The target was an HTH crp-type domain-containing protein from Betaproteobacteria. Its site spanned two helical stretches and the strand and loops beside them, and the binder was an antibody Fv.

Target sequence: MTDKLRTALVAMEEMALLPAPQRVARRLALMAEGYGQWTDAGRSRRVIALSQEELSLMLALSRQTINQILKDLQARGLLQVHRGEIEVCDLPALRAAGG

Starting design: VH: QVQLTESGPGLVAPSQSLSITCTVSGFSLTNNQVHWVRQPPGKGLEWLVVIISDGDASYNSALKSRLSISKDNSKSQVFLKMNSLQTDDTAMYYCARFGYDAYWGQGTTLTVSS VL: DIELTQSPATLSVTPGDSVSLSCRASQSIDAFLHWYQQKSHESPRLLIKYASTLESGIPSRFSGSGSGTDFTLSINSVETEDFGMYFCQQMFTSRSTFGGGTKLEIK

Predicted complex (target, then binder):
Amino acid sequence: MTDKLRTALVAMEEMALLPAPQRVARRLALMAEGYGQWTDAGRSRRVIALSQEELSLMLALSRQTINQILKDLQARGLLQVHRGEIEVCDLPALRAAGG
Amino acid sequence: QVQLTESGPGLVAPSQSLSITCTVSGFSLTNNQVHWVRQPPGKGLEWLVVIISDGDASYNSALKSRLSISKDNSKSQVFLKMNSLQTDDTAMYYCARFGYDAYWGQGTTLTVSS
Amino acid sequence: DIELTQSPATLSVTPGDSVSLSCRASQSIDAFLHWYQQKSHESPRLLIKYASTLESGIPSRFSGSGSGTDFTLSINSVETEDFGMYFCQQMFTSRSTFGGGTKLEIK
């Protein structure tokens, strides 16, 4: 019991130490797993019903930080932001960005 | 089919401004990003700017004071403006969409000469 | 900004030779490195994406490897159509950058 709890706490600490961009990419890639098939050149696009405010709360990051990270990922072609939704455009690349 | 096509003035005098247009087809500017990249004759590629779906942009820091980018979603056009042109701004100017695949326009040549 | 240093600047070879081109990043970019070929008066052509993934339609004699800061493009048995310029590009950030290029020319 105590050893299993200690192991879980260390894992949680390590995840909390990841850079914010990696944490965002990781969370979005996990949420997109299992949805749809790649539809553009053998890739599927997946839509996550998630606002930037919700993502901000999930990761304990400011709205400003979330917004900047999402802008970078859009510029790189990994995702697209819509009102109340996030469309994953390149799941393999987004997964890689999450480590 | 994704296509990007650049058009511009060709020849411009020093100190004047450049305005070039990227016309896209096969995708929507409301759902995609567009980059501008230039290539001086016989030299490498230099990234200039990206505009994303909501109209926000990120610029090459060395050129930021001279660059601006905008778009018209309904016309499928992206506009690049560069002020205070000098002869070393002579280059081929490309627009591109990067991501899982890369799509480049054919480029438009700008010559800055007196 | 992240600098990409390509070497050598020029590589002179005979068709049939196998070659390797280097791209080194000034900081870790994980695997977010792409390789392009550019022939005279043409737009760049994507060869390898994400360090090692061959783009559709590119001959299998092209391959890529590396992660972090050191990346290699390999061409097994160079063909006459392969001569031209080769560039690496990082997309680790929205502020993309390109290497200075390697010219592959006939000996």

Numbering runs sequentially along each chain rather than by an antibody scheme. All structures and outcomes here were computed, and none was measured in an assay.

At the start, heavy-chain Q33, H35, V50 and I52 surrounded target A75, and light-chain M91 and F92 made backbone hydrogen bonds to target R76. Heavy-chain Y100 and light-chain F32 and Y50 met the target between D90 and A97. Each new design applied one or two swaps to the working design, meaning the best so far.

## Design 1: heavy-chain S53K

The predicted effect of S53K on binding was strongly negative. The serine, in CDR-H2, had hydrogen-bonded to target Q74 and Q80, but with lysine the complex could not be modelled reliably. A long, charged side chain probably fitted poorly so close to the target. The swap was dropped.

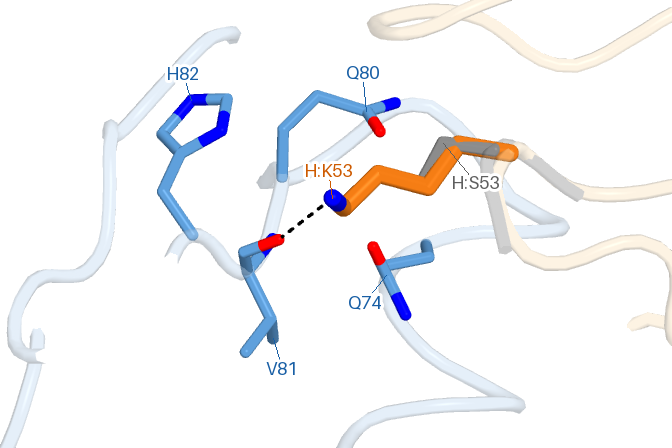
Heavy-chain S53K, with the old side chain in gray, the new one in orange, and target Q74, Q80, V81 and H82 in blue. These views use one predicted model apiece and draw its polar contacts as dashes; the text counts only contacts that most of the models share.

## Design 2: heavy-chain T30N + light-chain S94D

The model said T30N + S94D greatly weakened the interface, and it found no convincing placement. Heavy-chain T30 had only grazed target Q80, whereas light-chain S94 had hydrogen-bonded to target D72. Repulsion between two aspartates is a plausible cause, though neither swap was tested alone.

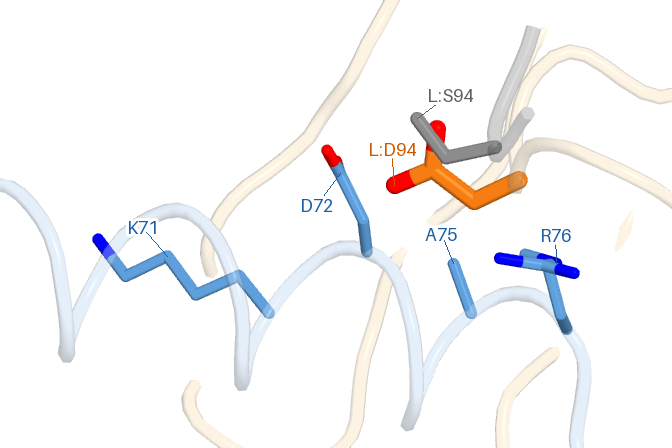
Light-chain S94D laid onto the earlier design's pose, with target K71, D72, A75 and R76.

## Design 3: heavy-chain N31H

Per the model, N31H probably impaired recognition severely. The asparagine had lightly brushed target Q80 and H82, and histidine left the binding mode uncertain. The ring may have crowded the strand, but such faint contacts explain little.

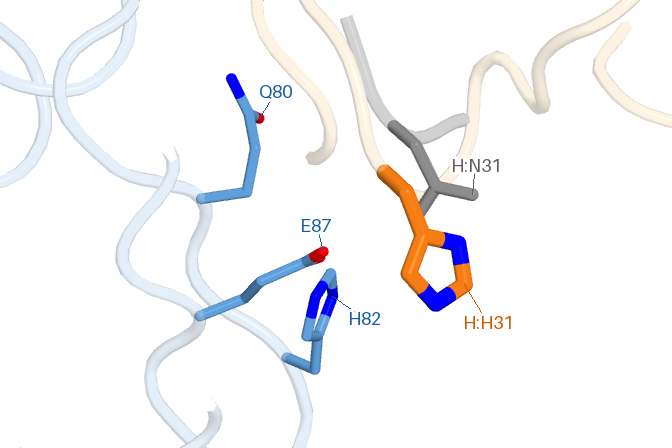
Heavy-chain N31H beside target Q80, H82 and E87.

## Design 4: light-chain F32R

F32R had a large negative effect on predicted binding. The phenylalanine, in CDR-L1, had rested on target A96 and A97, and no dependable complex emerged with arginine. Alanines offer a nonpolar surface that likely suited a ring better than a charge.

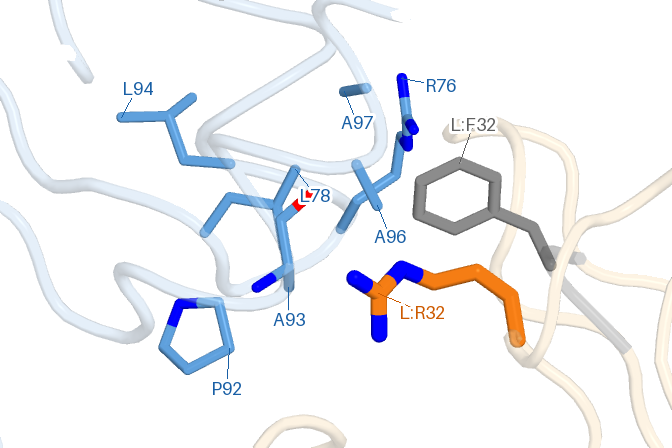
Light-chain F32R with target residues including L78, A93, A96 and A97.

## Design 5: heavy-chain T30V + light-chain F32I

In the model, T30V + F32I left a much weaker interface, with no settled arrangement. Heavy-chain T30 had been peripheral, so suspicion falls on the light-chain swap. Isoleucine is hydrophobic, but may not cover target A96 and A97 as a flat ring does. The starting sequence remained the working design.

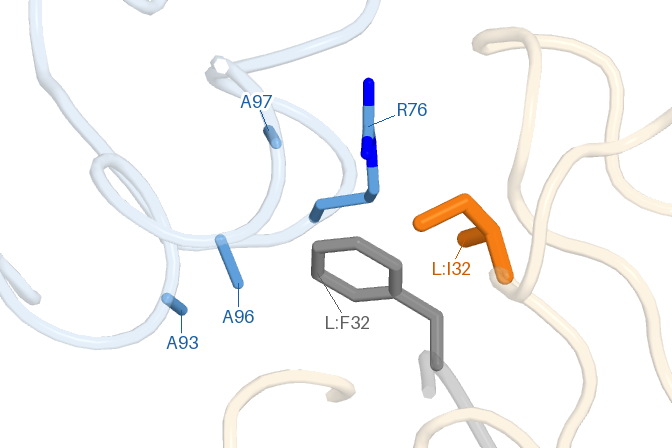
Light-chain F32I near target R76, A93, A96 and A97.

## Design 6: heavy-chain D101K + light-chain F92G

According to the model, D101K + F92G probably enhanced recognition. Heavy-chain D101 had skimmed target R43, and the lysine made no lasting contact. Light-chain position 92 lost its backbone hydrogen bond to target R76, keeping only a faint touch. Elsewhere, heavy-chain N31 gained a backbone hydrogen bond to target Q80.

The contacts at the swapped positions do not explain the gain, although the loops may have settled differently. Both swaps entered the working design.

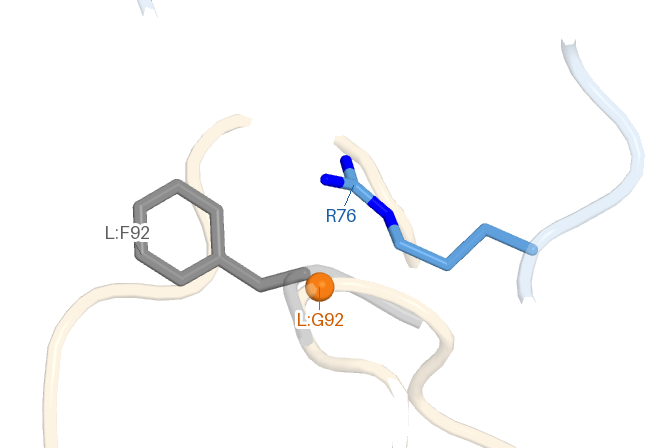
Light-chain F92G next to target R76.

## Design 7: heavy-chain N31D + light-chain Y50L

The computed effect of N31D + Y50L on binding was positive. Heavy-chain D31 kept the hydrogen bond and packing with target H82, though not the backbone bond to Q80. Light-chain Y50 had hydrogen-bonded to target D90 and lain against D90 and A93, while leucine sat on P92 and A93. Heavy-chain Y100 also gained a backbone hydrogen bond to target D90.

Leucine plausibly suited the nonpolar proline and alanine while the target's aspartate found another partner. The credit belongs to the pair, and both were carried forward.

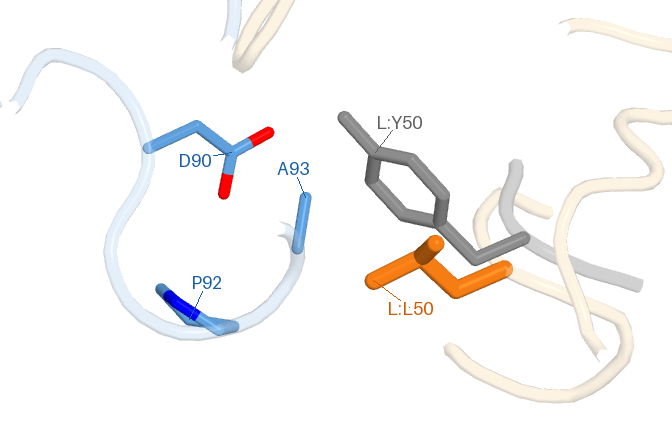
Light-chain Y50L with target D90, P92 and A93.

## Design 8: light-chain F32R + G92R

The model indicated that F32R + G92R sharply weakened the interface, and it could not place the Fv with confidence. In the working design, light-chain F32 covered target A93, A96 and A97, and light-chain G92 lay at the edge of target R76. F32R had already done badly alone, and an arginine near target R76 may have added repulsion.

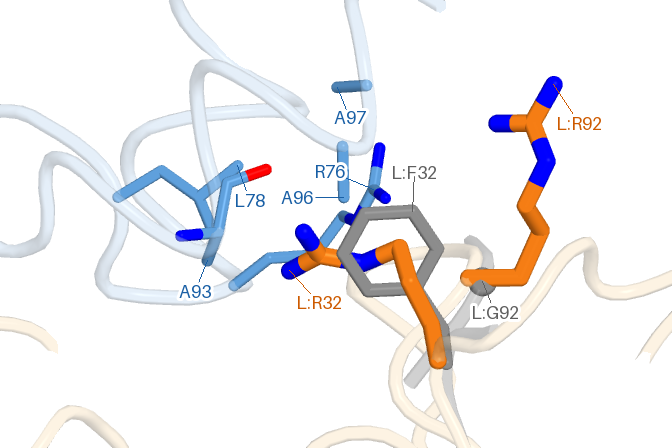
Light-chain F32R + G92R laid onto the earlier design's pose, with target R76, L78, A93, A96 and A97.

## Design 9: light-chain F32A + T93G

Per the model, F32A + T93G probably made recognition far worse. The Fv docked differently: its position 32 left the target's alanine patch for a glancing contact with Y35, and its position 93 moved from grazing target R76 to grazing Y35, V47 and I48. Losing the ring may have removed an anchor, and glycine may have loosened CDR-L3.

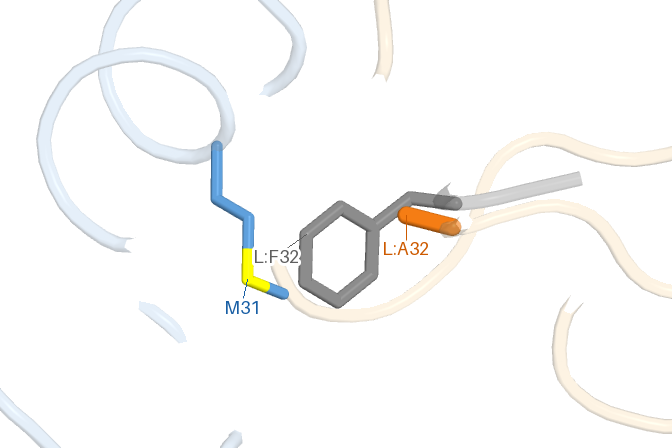
Light-chain F32A near target M31, with the old binder laid onto the new pose.

## Design 10: heavy-chain D54W + light-chain F32V

The effect of D54W + F32V on modelled binding was strongly negative. Heavy-chain D54 had formed a salt bridge with target K71, which tryptophan cannot make, and valine offered less surface for the target's alanines. No trustworthy structure resulted, and either swap could have been responsible.

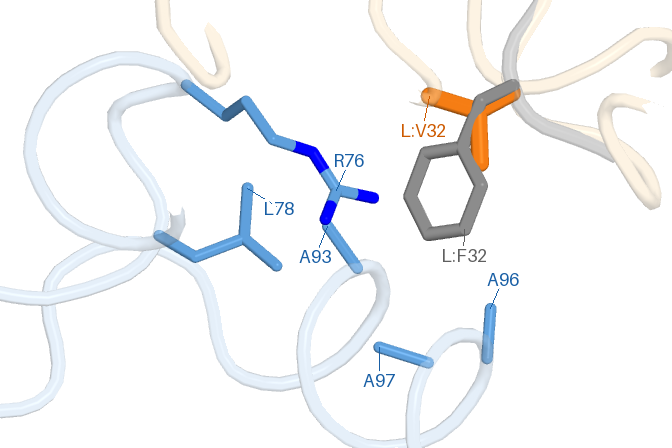
Light-chain F32V laid onto the earlier design's pose, with target R76, L78, A93, A96 and A97.

## Design 11: heavy-chain D56Q

The model said D56Q weakened the interface by a wide margin. This CDR-H2 aspartate had also formed a salt bridge with target K71, and with glutamine the docking became uncertain. Glutamine is polar but neutral, which suggests that the charge mattered.

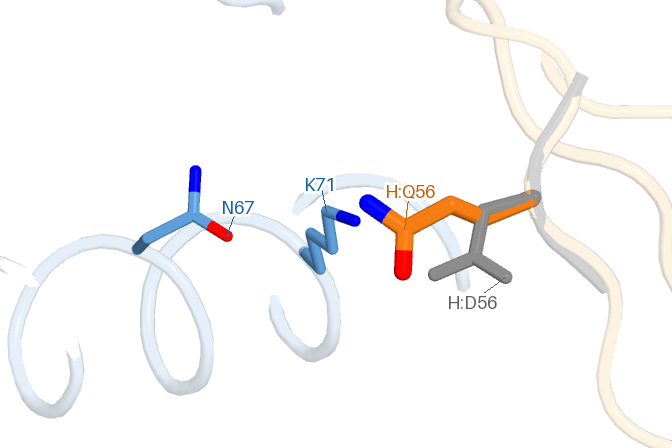
Heavy-chain D56Q laid onto the earlier design's pose, with target N67 and K71.

## Design 12: heavy-chain Y100F + light-chain F32Y

By the model's estimate, Y100F + F32Y probably impaired recognition badly. The Fv shifted, and heavy-chain F100 lay against target W38 and D90 without the earlier backbone hydrogen bond to D90. Light-chain Y32 kept target A93 but lost A96 and A97. Removing one hydroxyl and adding another looks conservative, but the added one may have been unwelcome on a nonpolar patch. The two effects were not separated.

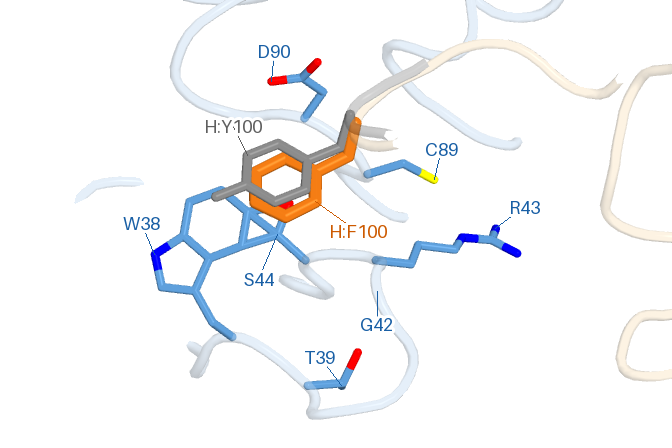
Heavy-chain Y100F with target residues including W38, R43, C89 and D90.

## Design 13: heavy-chain N32H + Q33L

N32H + Q33L was predicted to have a large negative effect on binding. Heavy-chain N32 had hardly reached target Q80, but its neighbor Q33 had fitted against target A75 and G77. The variant gave no reliable complex. Branched leucine may have fitted this spot poorly, though the histidine could share the blame.

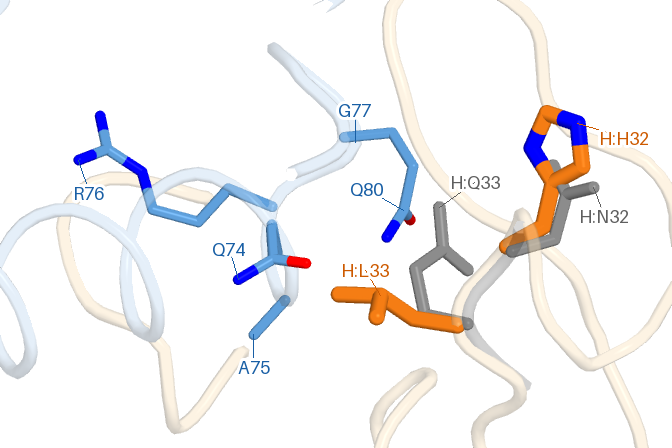
Heavy-chain N32H + Q33L laid onto the earlier design's pose, with target Q74, A75, R76, G77 and Q80.

## Design 14: heavy-chain D56K

In the model, D56K greatly weakened the interface. The swap replaced a salt-bridge partner of target K71 with a like charge, and no clear binding mode remained. Together with D56Q, this pointed to a need for an acid here.

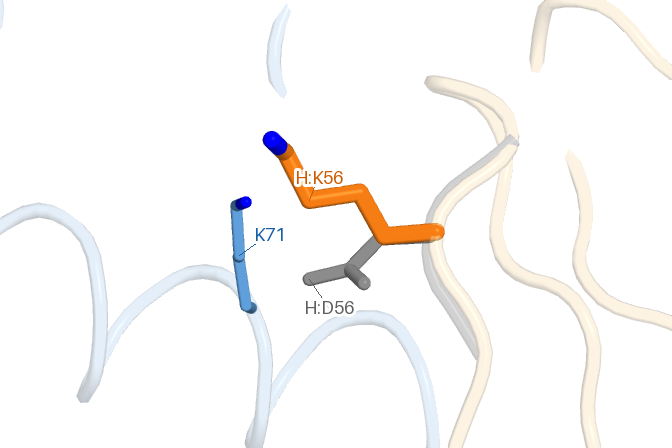
Heavy-chain D56K laid onto the earlier design's pose, with target K71.

## Design 15: heavy-chain Y100N + light-chain F32N

Per the model, Y100N + F32N probably impaired recognition severely. Heavy-chain N100 kept the backbone hydrogen bond and packing with target D90, but light-chain N32 left the alanine patch and only brushed target R76. Heavy-chain D31 also lost its packing against target H82.

Light-chain K49 gained a salt bridge with target D90, and light-chain S94 a hydrogen bond to target D72. These polar gains apparently could not make up for the two missing rings.

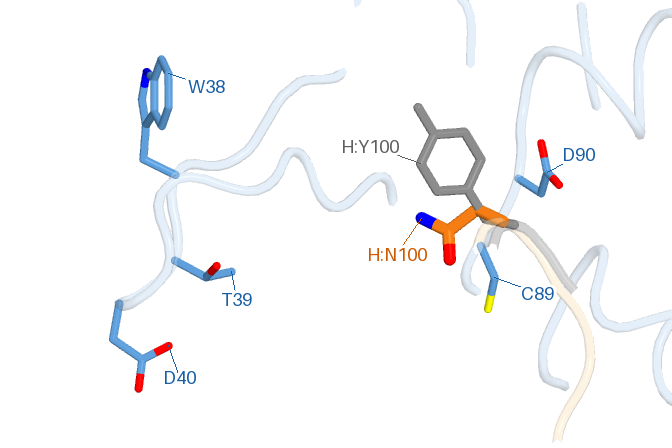
Heavy-chain Y100N with target W38, T39, D40, C89 and D90.

## Design 16: heavy-chain D31N + S53G

The predicted effect of D31N + S53G on binding was roughly neutral. The restored asparagine met target H82 as the aspartate had, while glycine gave up the serine's hydrogen bonds to target Q74 and Q80. Unless the swaps offset each other, those bonds were dispensable, and the trouble with S53K was more likely bulk or charge. The working design kept heavy-chain D31 and S53.

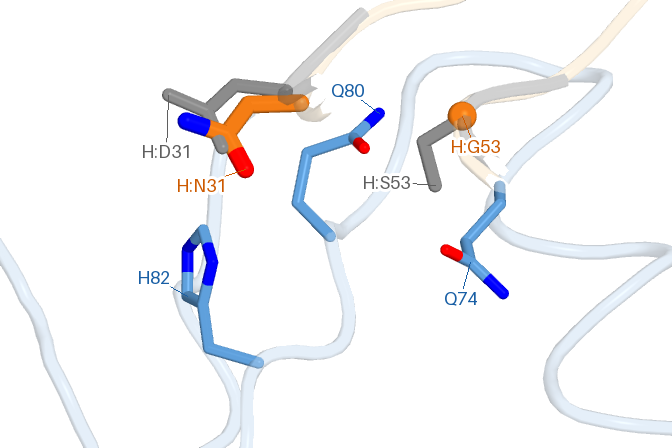
Heavy-chain D31N + S53G with target Q74, Q80 and H82.

## Design 17: heavy-chain Q33H

The model said Q33H made the interface far weaker. Glutamine had nestled against target A75 and G77, and histidine yielded no credible placement. Such small target residues allow a close approach, which may have suited a slim, flexible side chain better than a ring or the earlier leucine.

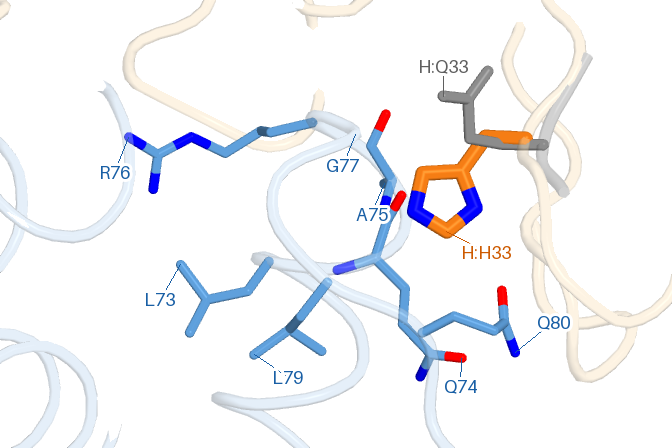
Heavy-chain Q33H laid onto the earlier design's pose, with target residues including Q74, A75, G77 and Q80.

## Design 18: light-chain K49R

According to the model, K49R probably enhanced recognition. In the working design this framework lysine had no stable target contact, whereas arginine formed a salt bridge with target D90. Heavy-chain Y100 also gained packing against target P92. Lysine had made that bridge in design 15, but arginine's longer reach and broad charged tip may have made it easier to form. The swap was kept.

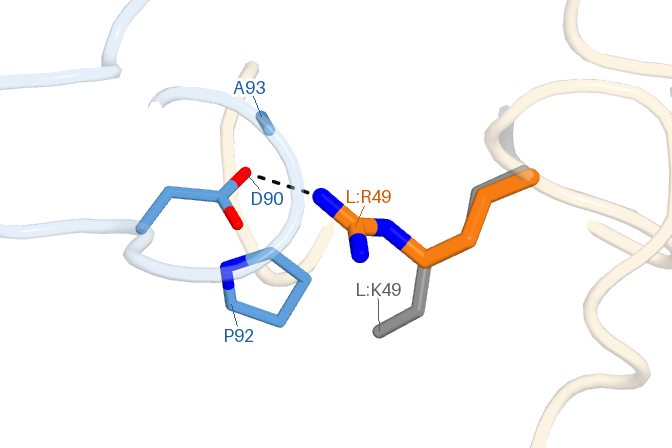
Light-chain K49R with target D90, P92 and A93.

## The resulting Fv

Design 18 was the best overall, with predicted binding far better than at the start. It carried heavy-chain N31D + D101K and light-chain K49R + Y50L + F92G.

Final design: VH: QVQLTESGPGLVAPSQSLSITCTVSGFSLTDNQVHWVRQPPGKGLEWLVVIISDGDASYNSALKSRLSISKDNSKSQVFLKMNSLQTDDTAMYYCARFGYKAYWGQGTTLTVSS VL: DIELTQSPATLSVTPGDSVSLSCRASQSIDAFLHWYQQKSHESPRLLIRLASTLESGIPSRFSGSGSGTDFTLSINSVETEDFGMYFCQQMGTSRSTFGGGTKLEIK

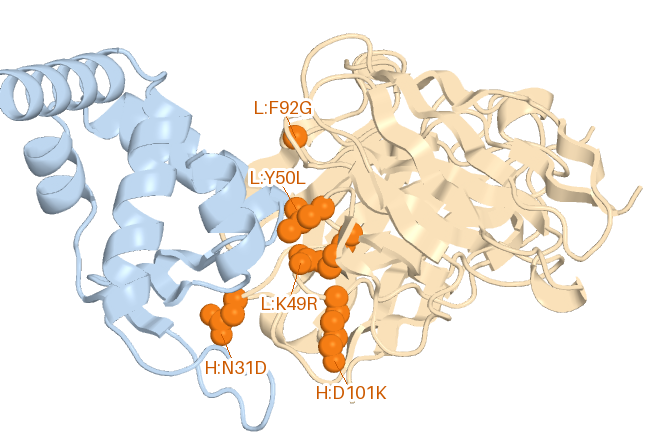
The whole final complex, with the target in pale blue, the binder in pale orange and the side chains that differ from the start as orange spheres.

## What the predictions favored

The predictions favored a close fit around target A75, supplied by heavy-chain Q33, the hydrophobic V50 and I52, and a hydrogen bond from H35 to the target backbone. They also favored complementary charges: acids at heavy-chain 54 and 56 for target K71, and arginine at light-chain 49 for target D90. Of these charged positions, 56 and 49 were supported by single swaps.

On the nonpolar side, light-chain F32 covered target L78, A93, A96 and A97. Every design that replaced this phenylalanine fared far worse, though only arginine was tried alone. Light-chain L50 added hydrophobic packing on target P92 and A93, and the aromatic heavy-chain Y100 lay against target W38, D90 and P92. Light-chain M91 and S94 held target R76 and D72, respectively, through packing and backbone hydrogen bonds.

Heavy-chain 31 appeared to accept aspartate or asparagine, and heavy-chain 53 serine or glycine. The predictions argued against histidine at heavy-chain 31 or 33, lysine at heavy-chain 53, losing the acid at heavy-chain 56 or the phenylalanine at light-chain 32 and, less certainly, placing an acid opposite target D72.